A protein surface that mixes exposed aromatic rings with charged side chains poses a double problem: a binder must cover the nonpolar area while compensating for the water stripped from nearby charges. Here such a surface, largely helical with adjoining strands and loops, belonged to a polymerase beta nucleotidyltransferase domain-containing protein from Thermococcus, and the binder was a 123-residue nanobody (VHH). All structures, and all gains, losses and neutral effects, were computed rather than measured.

Target sequence: MESREVVRRIKNVIMKEFSKREVNVEEVLLFGSRARGDFREGSDWDVLVVISEDIDRKKYRELWYSVYRHVDVPLDLMIVSKEAFEKYVSSPGFIYYYAAREGVKI

Starting nanobody sequence: EVQLVESGGGLVQPGGSLTLSCAASGFTFSDYDMAWYRQAPGKKRELVAGIFDDGDTIYMDSVKGRFTISRDNAKNSVYLQMNSLRAEDTAVYYCATLVYEKTYGLWRETVLWGQGTLVTVSS

Structure prediction before any mutation:
């Protein structure tokens, strides 16, 4: 399966499953080795989803499970509210910093 | 700090029974899904059974009706009752949890594995 096809599948599943659960998606970013192109076979797909309003643990688990069961690649699904993303994106010790700078909007 | 310790593995004859136990620590056990995976020689690690925080369960087809997963939130423990054991059930069995954590606003999951316990089904 081509990488662009995998990216499209990941995006579509995220948008569908988040919408079903009334979670508004602001942005979906692919980052890490899959975005840089230096991945190894079996490498994770690192995906950051920026949502409008924060969610609790139960909602995150529901979203994670719903996406995981429809995507057949090793997915590392990360979710952050827009507020938290904006708060931490300038701090080089956080994953947001790297996702914002090397990430690919999908 | 999260620890999963399996016990109860051993040698058993075909048709026999065995109970695996997993003691968990370092997290709020009742909030997390738990699972048993197994890995036979030369095969990939595979899900055997899962139990959600609300008690709902899932099983792989080959063990359904023979294996039962359960949890005891008061003892921070998950169990796998294995009945009608077959030679193909021989494997190292791993307790696992999906850890859903929020750090600086970021939700992320990890799968945490125990050390494994060997089950050998042999006549």
């Amino acid at each position: 399966m081509e990488s662009r096809e995998v990216v499209r599948r990941i995006k579509n599943v995220i948008m569908k499953e988040f919408s079903k659960r009334e979670v508004n998606v602001e942005e979906v970013l692919l980052f890490g080795s899959r975005a840089r192109g230096d991945f190894r076979e079996g490498s994770d797909w690192d995906v950051l989803v920026v949502i409008s309003e924060d969610i609790d643990r139960k909602k995150y688990r529901e979203l994670w499970y719903s996406v995981y069961r429809h995507v057949d690649v090793p997915l590392d699904l990360m979710i952050v509210s827009k507020e938290a993303f904006e708060k931490y994106v300038s701090s080089p010790g956080f994953i947001y910093y790297y996702a914002a700078r090397e990430g690919v909007k999908i | 700090e999260v620890q999963l310790v399996e016990s109860g593995g051993g040698l058993v004859q075909p048709g026999g029974s065995l109970t695996l136990s997993c003691a968990a620590s370092g997290f709020t056990f009742s909030d997390y899904d738990m699972a048993w995976y197994r890995q036979a020689p030369g095969k990939k690690r595979e899900l055997v059974a899962g139990i959600f925080d609300d008690g709902d369960t899932i099983y792989m087809d080959s063990v359904k009706g023979r294996f039962t997963i359960s949890r005891d939130n008061a003892k921070n423990s998950v169990y796998l009752q294995m009945n009608s054991l077959r030679a193909e059930d021989t494997a190292v069995y791993y307790c696992a949890t999906l850890v859903y954590e929020k750090t600086y606003g970021l939700w992320r999951e990890t799968v945490l594995w125990g050390q494994g316990t060997l089950v050998t089904v042999s006549s």

Residues were numbered sequentially along each chain, not by an antibody scheme. Each mutant was made from and compared with the running best, initially the starting design, and only improvements were carried forward.

With K102H in CDR3, the binder's engagement with the target was predicted to be preserved. Lysine had formed a salt bridge with target Asp54, and histidine hydrogen-bonded to the same loop residue, so either polar contact appeared adequate. Binder Trp107 also gained a hydrogen bond to that aspartate, while binder Tyr100 lost contact with target Trp64.

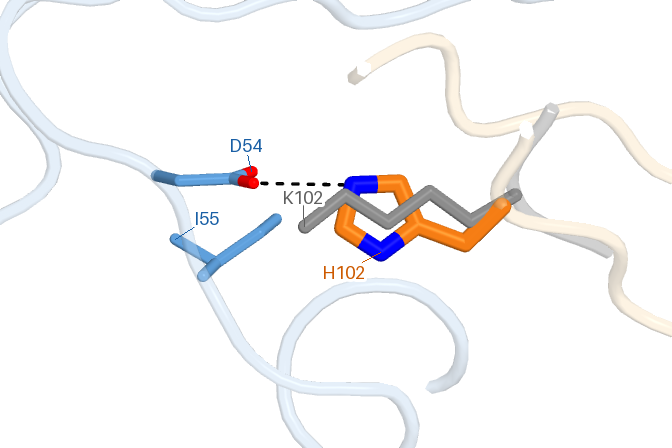
K102H beside target Asp54 and Ile55, with the old side chain in gray, the new one in orange and target residues in blue. Throughout, dashed lines are the polar contacts of just the one model drawn; only those that persist from model to model count as bonds in the text.

For this binder, W107H was predicted to hinder binding. The CDR3 tryptophan had lain against target Ile55, Asp56, Arg57, Tyr60 and Ile79, hydrogen-bonding to the Ile55 backbone and pairing its own backbone with that of Ile79. The mutant could not be placed reliably, but the smaller, more polar imidazole probably could not fill the space occupied by the indole.

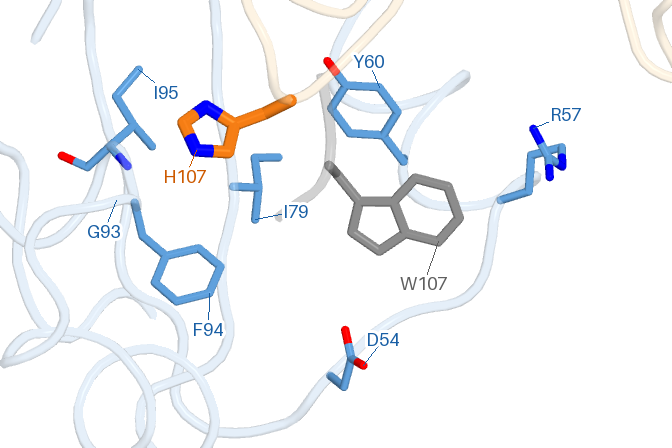
W107H laid onto the earlier design's pose, with target Asp54, Arg57, Tyr60, Ile79, Phe94 and Ile95.

In the D53A mutant, modelled recognition of the target was about equal to that of the running best. The CDR2 aspartate had paired with target Arg61, whereas alanine made no stable contact. Binder Asp33 in CDR1 also bridged to this arginine, which may have cushioned the loss.

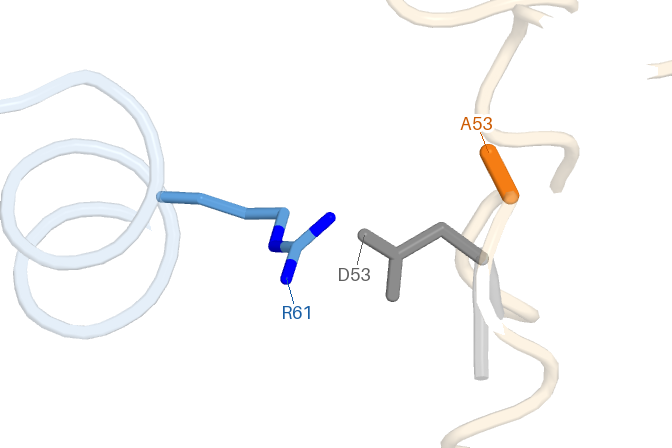
D53A shown with target Arg61.

Computed binding after T103F was essentially the same. Threonine and phenylalanine at this CDR3 position both only grazed target Tyr96, so the larger ring apparently added little buried surface. Elsewhere, binder Tyr100 gained a hydrogen bond to target Tyr65.

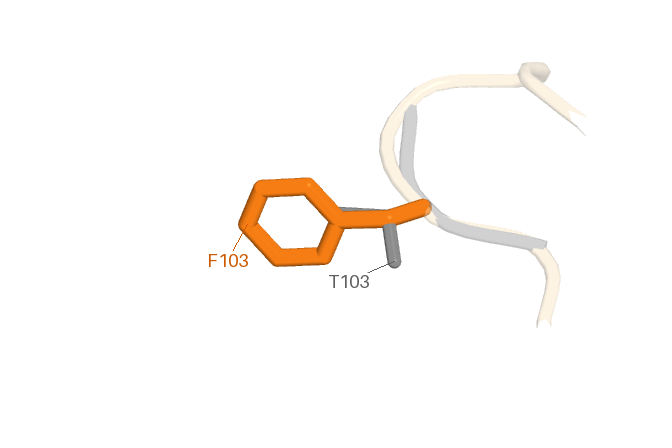
T103F, with no target residue close enough to be drawn.

When the binder took on L98F, its engagement was expected to be maintained. Leucine, early in CDR3, had rested on target Trp64, and phenylalanine reached target Tyr65 as well. Neither this wider contact nor a new hydrogen bond from binder Tyr100 to target Tyr65 brought a net benefit.

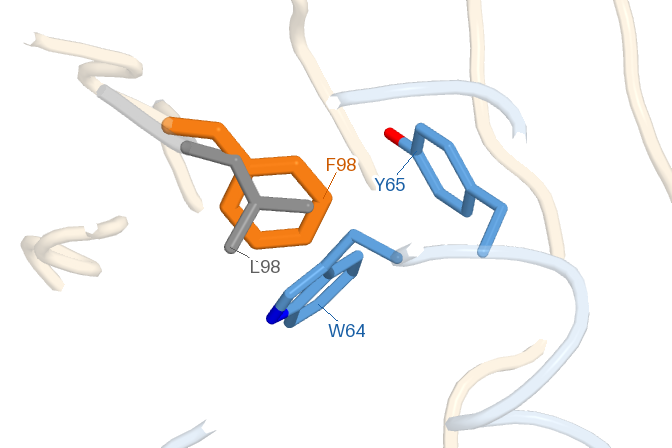
L98F beside target Trp64 and Tyr65.

The CDR3 substitution Y100D hindered predicted binding. Tyrosine had covered target Tyr60, Arg61 and Trp64 along a helix and made a backbone hydrogen bond to target Arg57. No dependable pose emerged for the mutant. A short, strongly hydrated carboxylate was presumably a poor match for this partly aromatic surface, despite the arginines nearby.

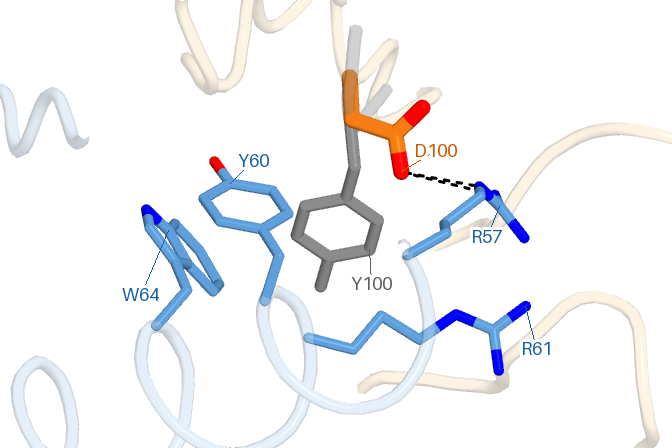
Y100D with target Arg57, Tyr60, Arg61 and Trp64.

In the E101D mutant, recognition was computed to match that of the running best. The CDR3 glutamate had only brushed target Arg57, so probably little was lost when the shorter aspartate made no lasting contact. In the binder framework, Met60 came to rest on target Arg69, and Lys64 brought a like charge near that arginine.

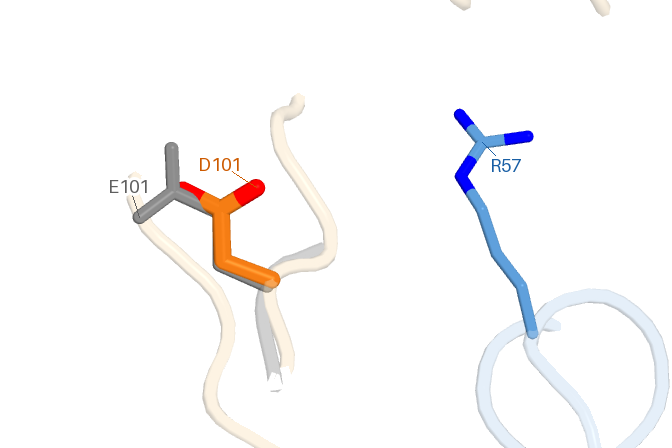
E101D shown with target Arg57.

Binding after W107D was predicted to be far weaker, and the mutant had no trustworthy pose. Aspartate offered almost none of the surface that tryptophan had spread over target Ile55, Tyr60 and Ile79, and would have put negative charge near target Asp54 and Asp56. Together with the milder loss for histidine, this suggested a preference for a large, mostly nonpolar ring.

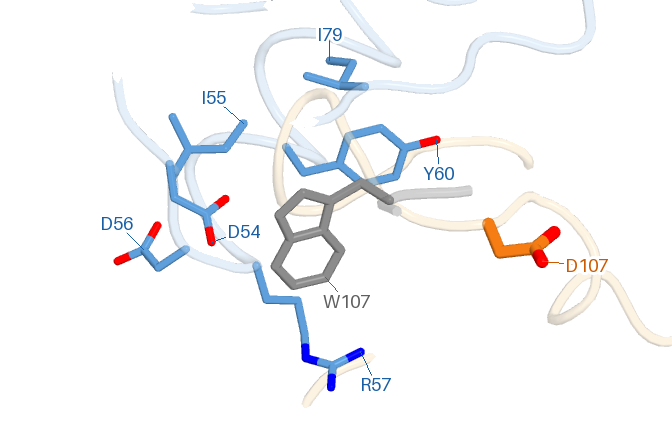
W107D laid onto the earlier design's pose, among target Asp54, Ile55, Asp56, Arg57, Tyr60 and Ile79.

With Y100P, engagement was expected to be preserved. Proline gave up the tyrosine's backbone hydrogen bond and its contacts with target Arg61 and Trp64, but sat against target Arg57 and Tyr60, while binder Asp53 gained a salt bridge to that Arg57. The contrast with aspartate implied that nonpolar contact mattered more here than aromaticity.

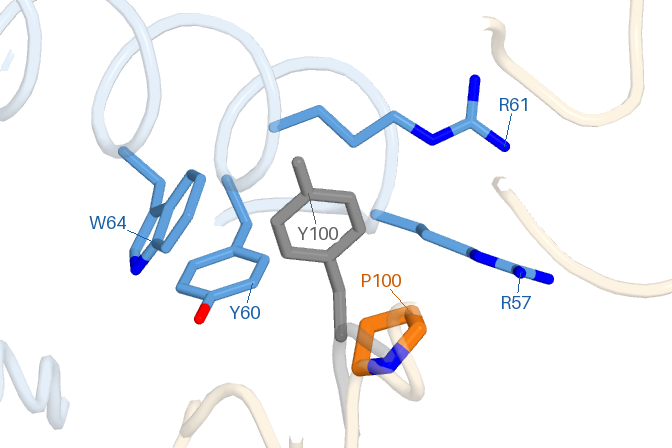
Y100P with target Arg57, Tyr60, Arg61 and Trp64.

For this binder, D53M was modelled as binding-neutral. The salt bridge to target Arg61 gave way to glancing contacts with target Arg57 and Arg61, and binder Tyr100 gained a hydrogen bond to target Tyr65. As with alanine, the charge at this position seemed dispensable.

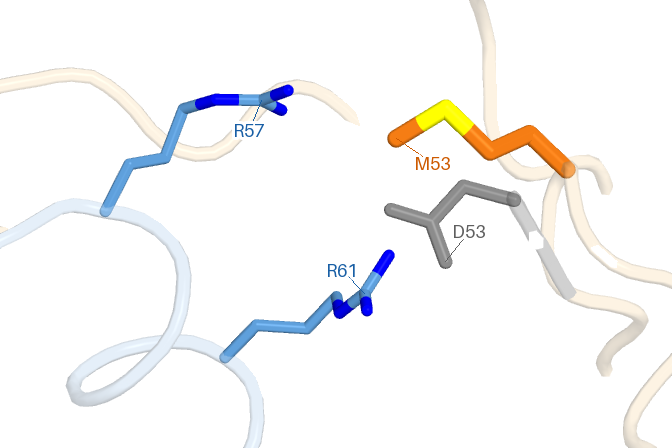
D53M beside target Arg57 and Arg61.

In the Y104A mutant, predicted recognition was on a par with the running best. Like the CDR3 tyrosine, alanine touched target Tyr88 and Phe94 and made a backbone hydrogen bond to target Tyr96. The main chain therefore seemed to contribute more than the phenol ring.

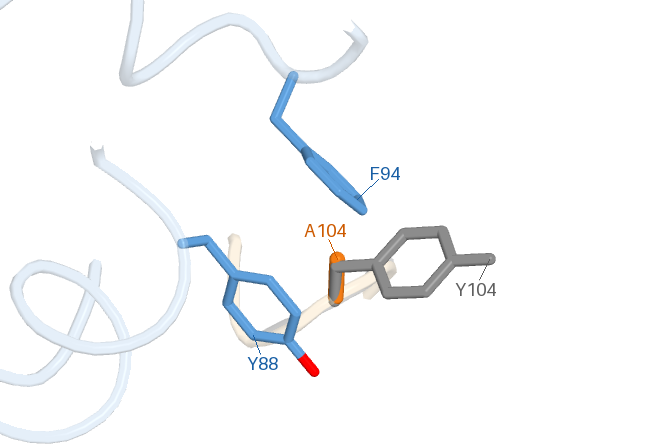
Y104A beside target Tyr88 and Phe94.

Binding after D54E was computed to be stronger. The binder's CDR2 aspartate had made no persistent contact, whereas glutamate formed a salt bridge with target Arg61. The extra methylene probably gave the carboxylate the reach it needed, without altering net charge. This mutant became the running best.

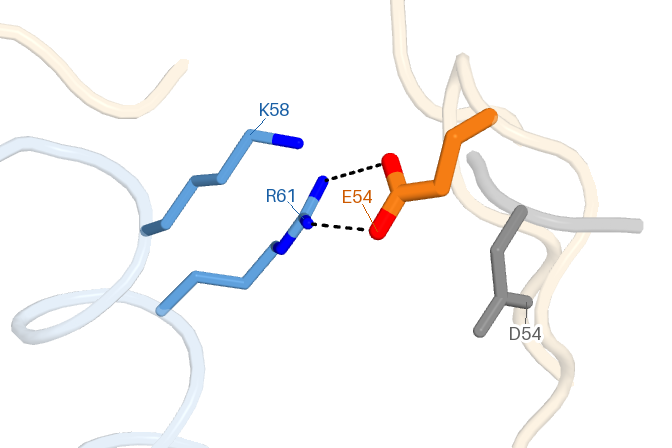
Binder substitution D54E with target Lys58 and Arg61.

When the binder took on Y104N in this background, its predicted engagement was maintained. Asparagine kept the contacts with target Tyr88 and Phe94 and the backbone hydrogen bond to target Tyr96, again suggesting little need for the ring. Elsewhere, binder Ile58 lost contact with target Arg69.

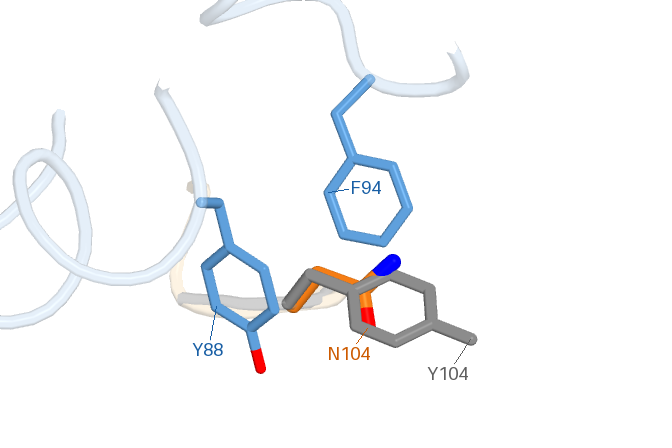
Y104N shown with target Tyr88 and Phe94.

The CDR2 substitution I58R was predicted to help binding greatly. Isoleucine had lain against target Tyr65 and Arg69, and arginine retained only the Tyr65 contact. Binder Lys44 gained contact with target Val73, while binder Tyr100 lost its hydrogen bond to target Tyr65. A guanidinium group can interact favorably with an aromatic ring, which may have contributed, but the contacts alone did not explain so large a gain. I58R was carried forward with D54E.

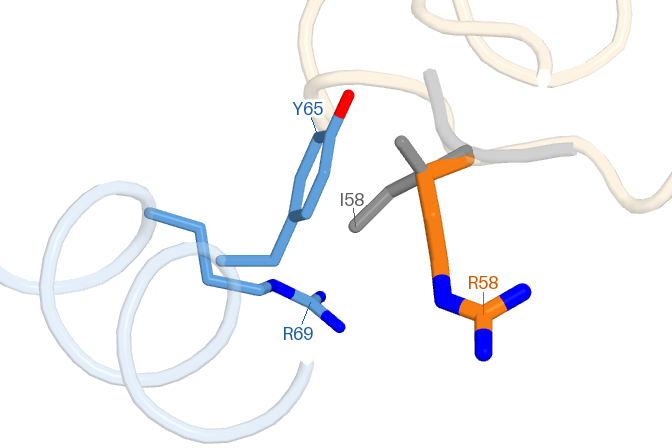
I58R beside target Tyr65 and Arg69.

In the E109L mutant, modelled recognition was much improved over the running best. The CDR3 glutamate had hydrogen-bonded to target Tyr60 and Trp64, but had also held its charge close to target Asp76. Leucine gave up those side-chain bonds while keeping the backbone hydrogen bond to Tyr60 and the packing against Trp64. Relief of charge repulsion, and a side chain that was cheaper to bury, probably outweighed the lost bonds.

The surrounding interface also shifted. Binder Leu47 gained a backbone hydrogen bond to target Tyr68, and binder Tyr100 settled against target Arg57. Binder Leu98 and Tyr100 both left target Trp64, and binder Lys44 left target Val73. E109L was added to the running best.

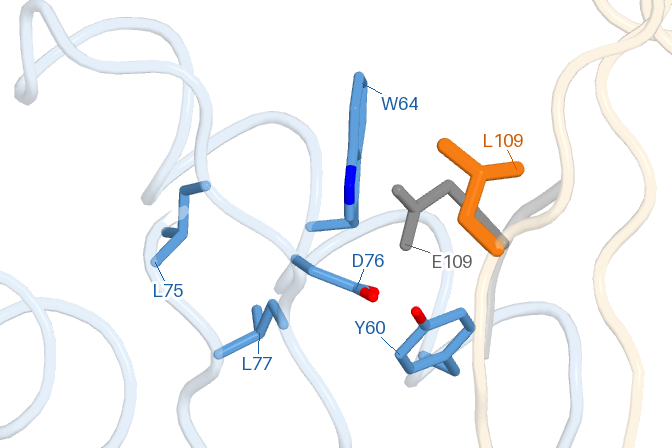
E109L with target Tyr60, Trp64, Leu75, Asp76 and Leu77.

Predicted binding after Y104P was weaker. Proline retained the contacts with target Tyr88 and Phe94 and the backbone hydrogen bond to target Tyr96, and even added packing against that residue, so the contacts did not account for the loss. Since alanine and asparagine had been tolerated, proline's restricted backbone may have strained the loop.

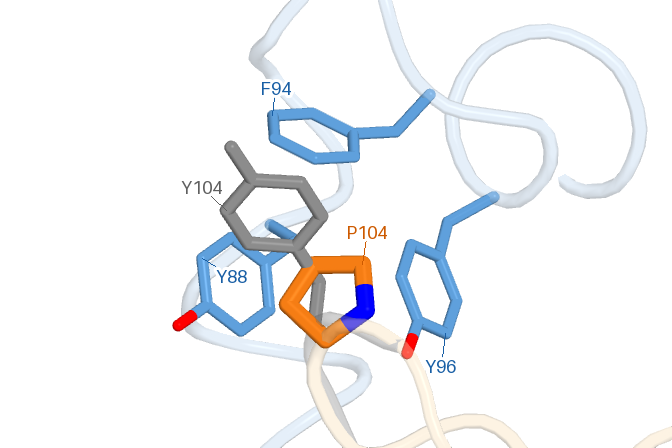
Y104P among target Tyr88, Phe94 and Tyr96.

With Y104S, engagement was expected to be preserved. Serine lost the tyrosine's contact with target Phe94 but still touched target Tyr88 and kept the backbone hydrogen bond to target Tyr96. This fitted a position more sensitive to backbone geometry than to side-chain size.

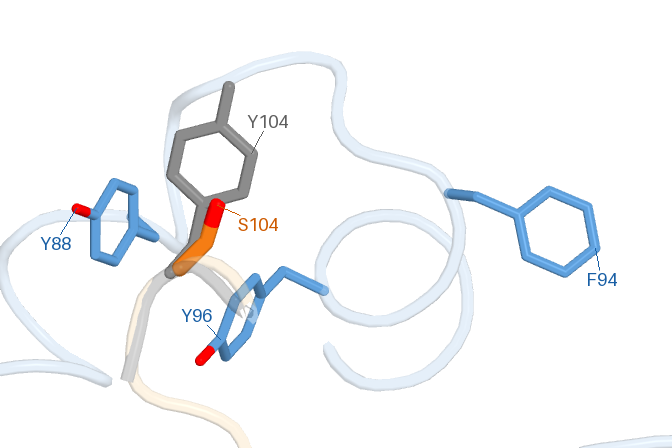
Y104S shown with target Tyr88, Phe94 and Tyr96.

For this binder, R58Y was computed to hinder binding. Tyrosine lay against target Tyr65 as arginine had, although binder Leu47 lost contact with target Trp64. Because isoleucine, arginine and tyrosine all reached Tyr65, the advantage of arginine probably came from its charge or its long, flexible shape rather than from contact alone.

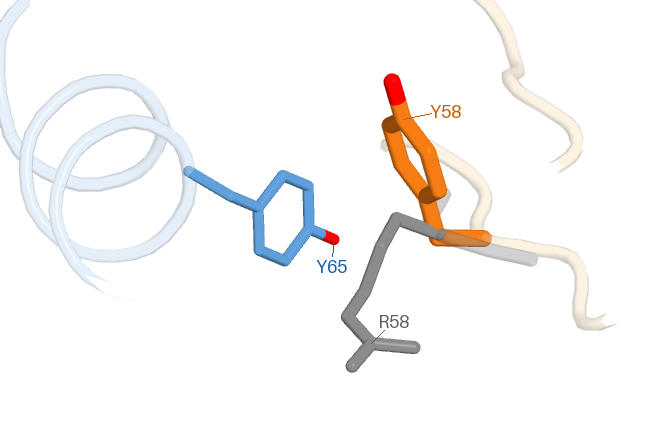
R58Y beside target Tyr65.

The best design overall was D54E+I58R+E109L, which had a confidently modelled interface and was predicted to bind far better than the starting nanobody.

Final nanobody sequence: EVQLVESGGGLVQPGGSLTLSCAASGFTFSDYDMAWYRQAPGKKRELVAGIFDEGDTRYMDSVKGRFTISRDNAKNSVYLQMNSLRAEDTAVYYCATLVYEKTYGLWRLTVLWGQGTLVTVSS

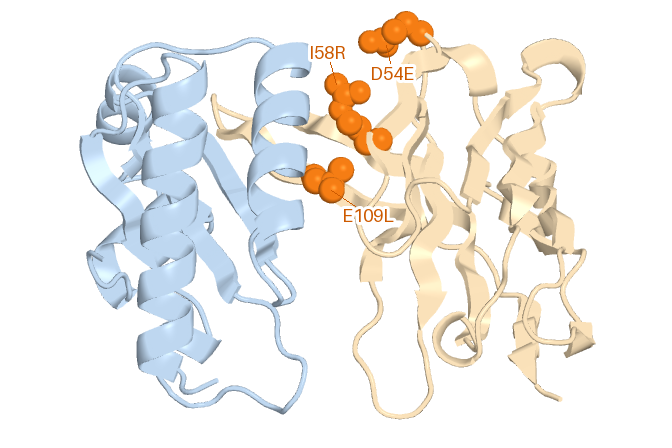
The whole final complex, with the target in pale blue, the binder in pale orange and the side chains that differ from the start as orange spheres.

Taken together, the predictions favored a binder anchored through CDR3, with tryptophan at position 107 against target Ile55, Tyr60 and Ile79, leucine at 109 against target Trp64, and a side chain offering nonpolar contact, tyrosine or proline, at 100. In CDR2 they favored glutamate at 54, long enough to reach target Arg61, and arginine at 58 beside target Tyr65. The modelled interface also included binder Leu106 on target Met78, Ile95 and Tyr96, binder Arg108 paired with target Asp76, and the binder's framework Leu47 on target Trp64, Tyr65 and Tyr68, although these positions were not varied.

Binder positions 53, 98 and 101 to 103 tolerated the substitutions tried, and 104 accepted small or polar residues. The predictions disfavored a smaller polar residue at 107, aspartate at 100, glutamate at 109 near target Asp76, isoleucine or tyrosine in place of arginine at 58, and proline at 104.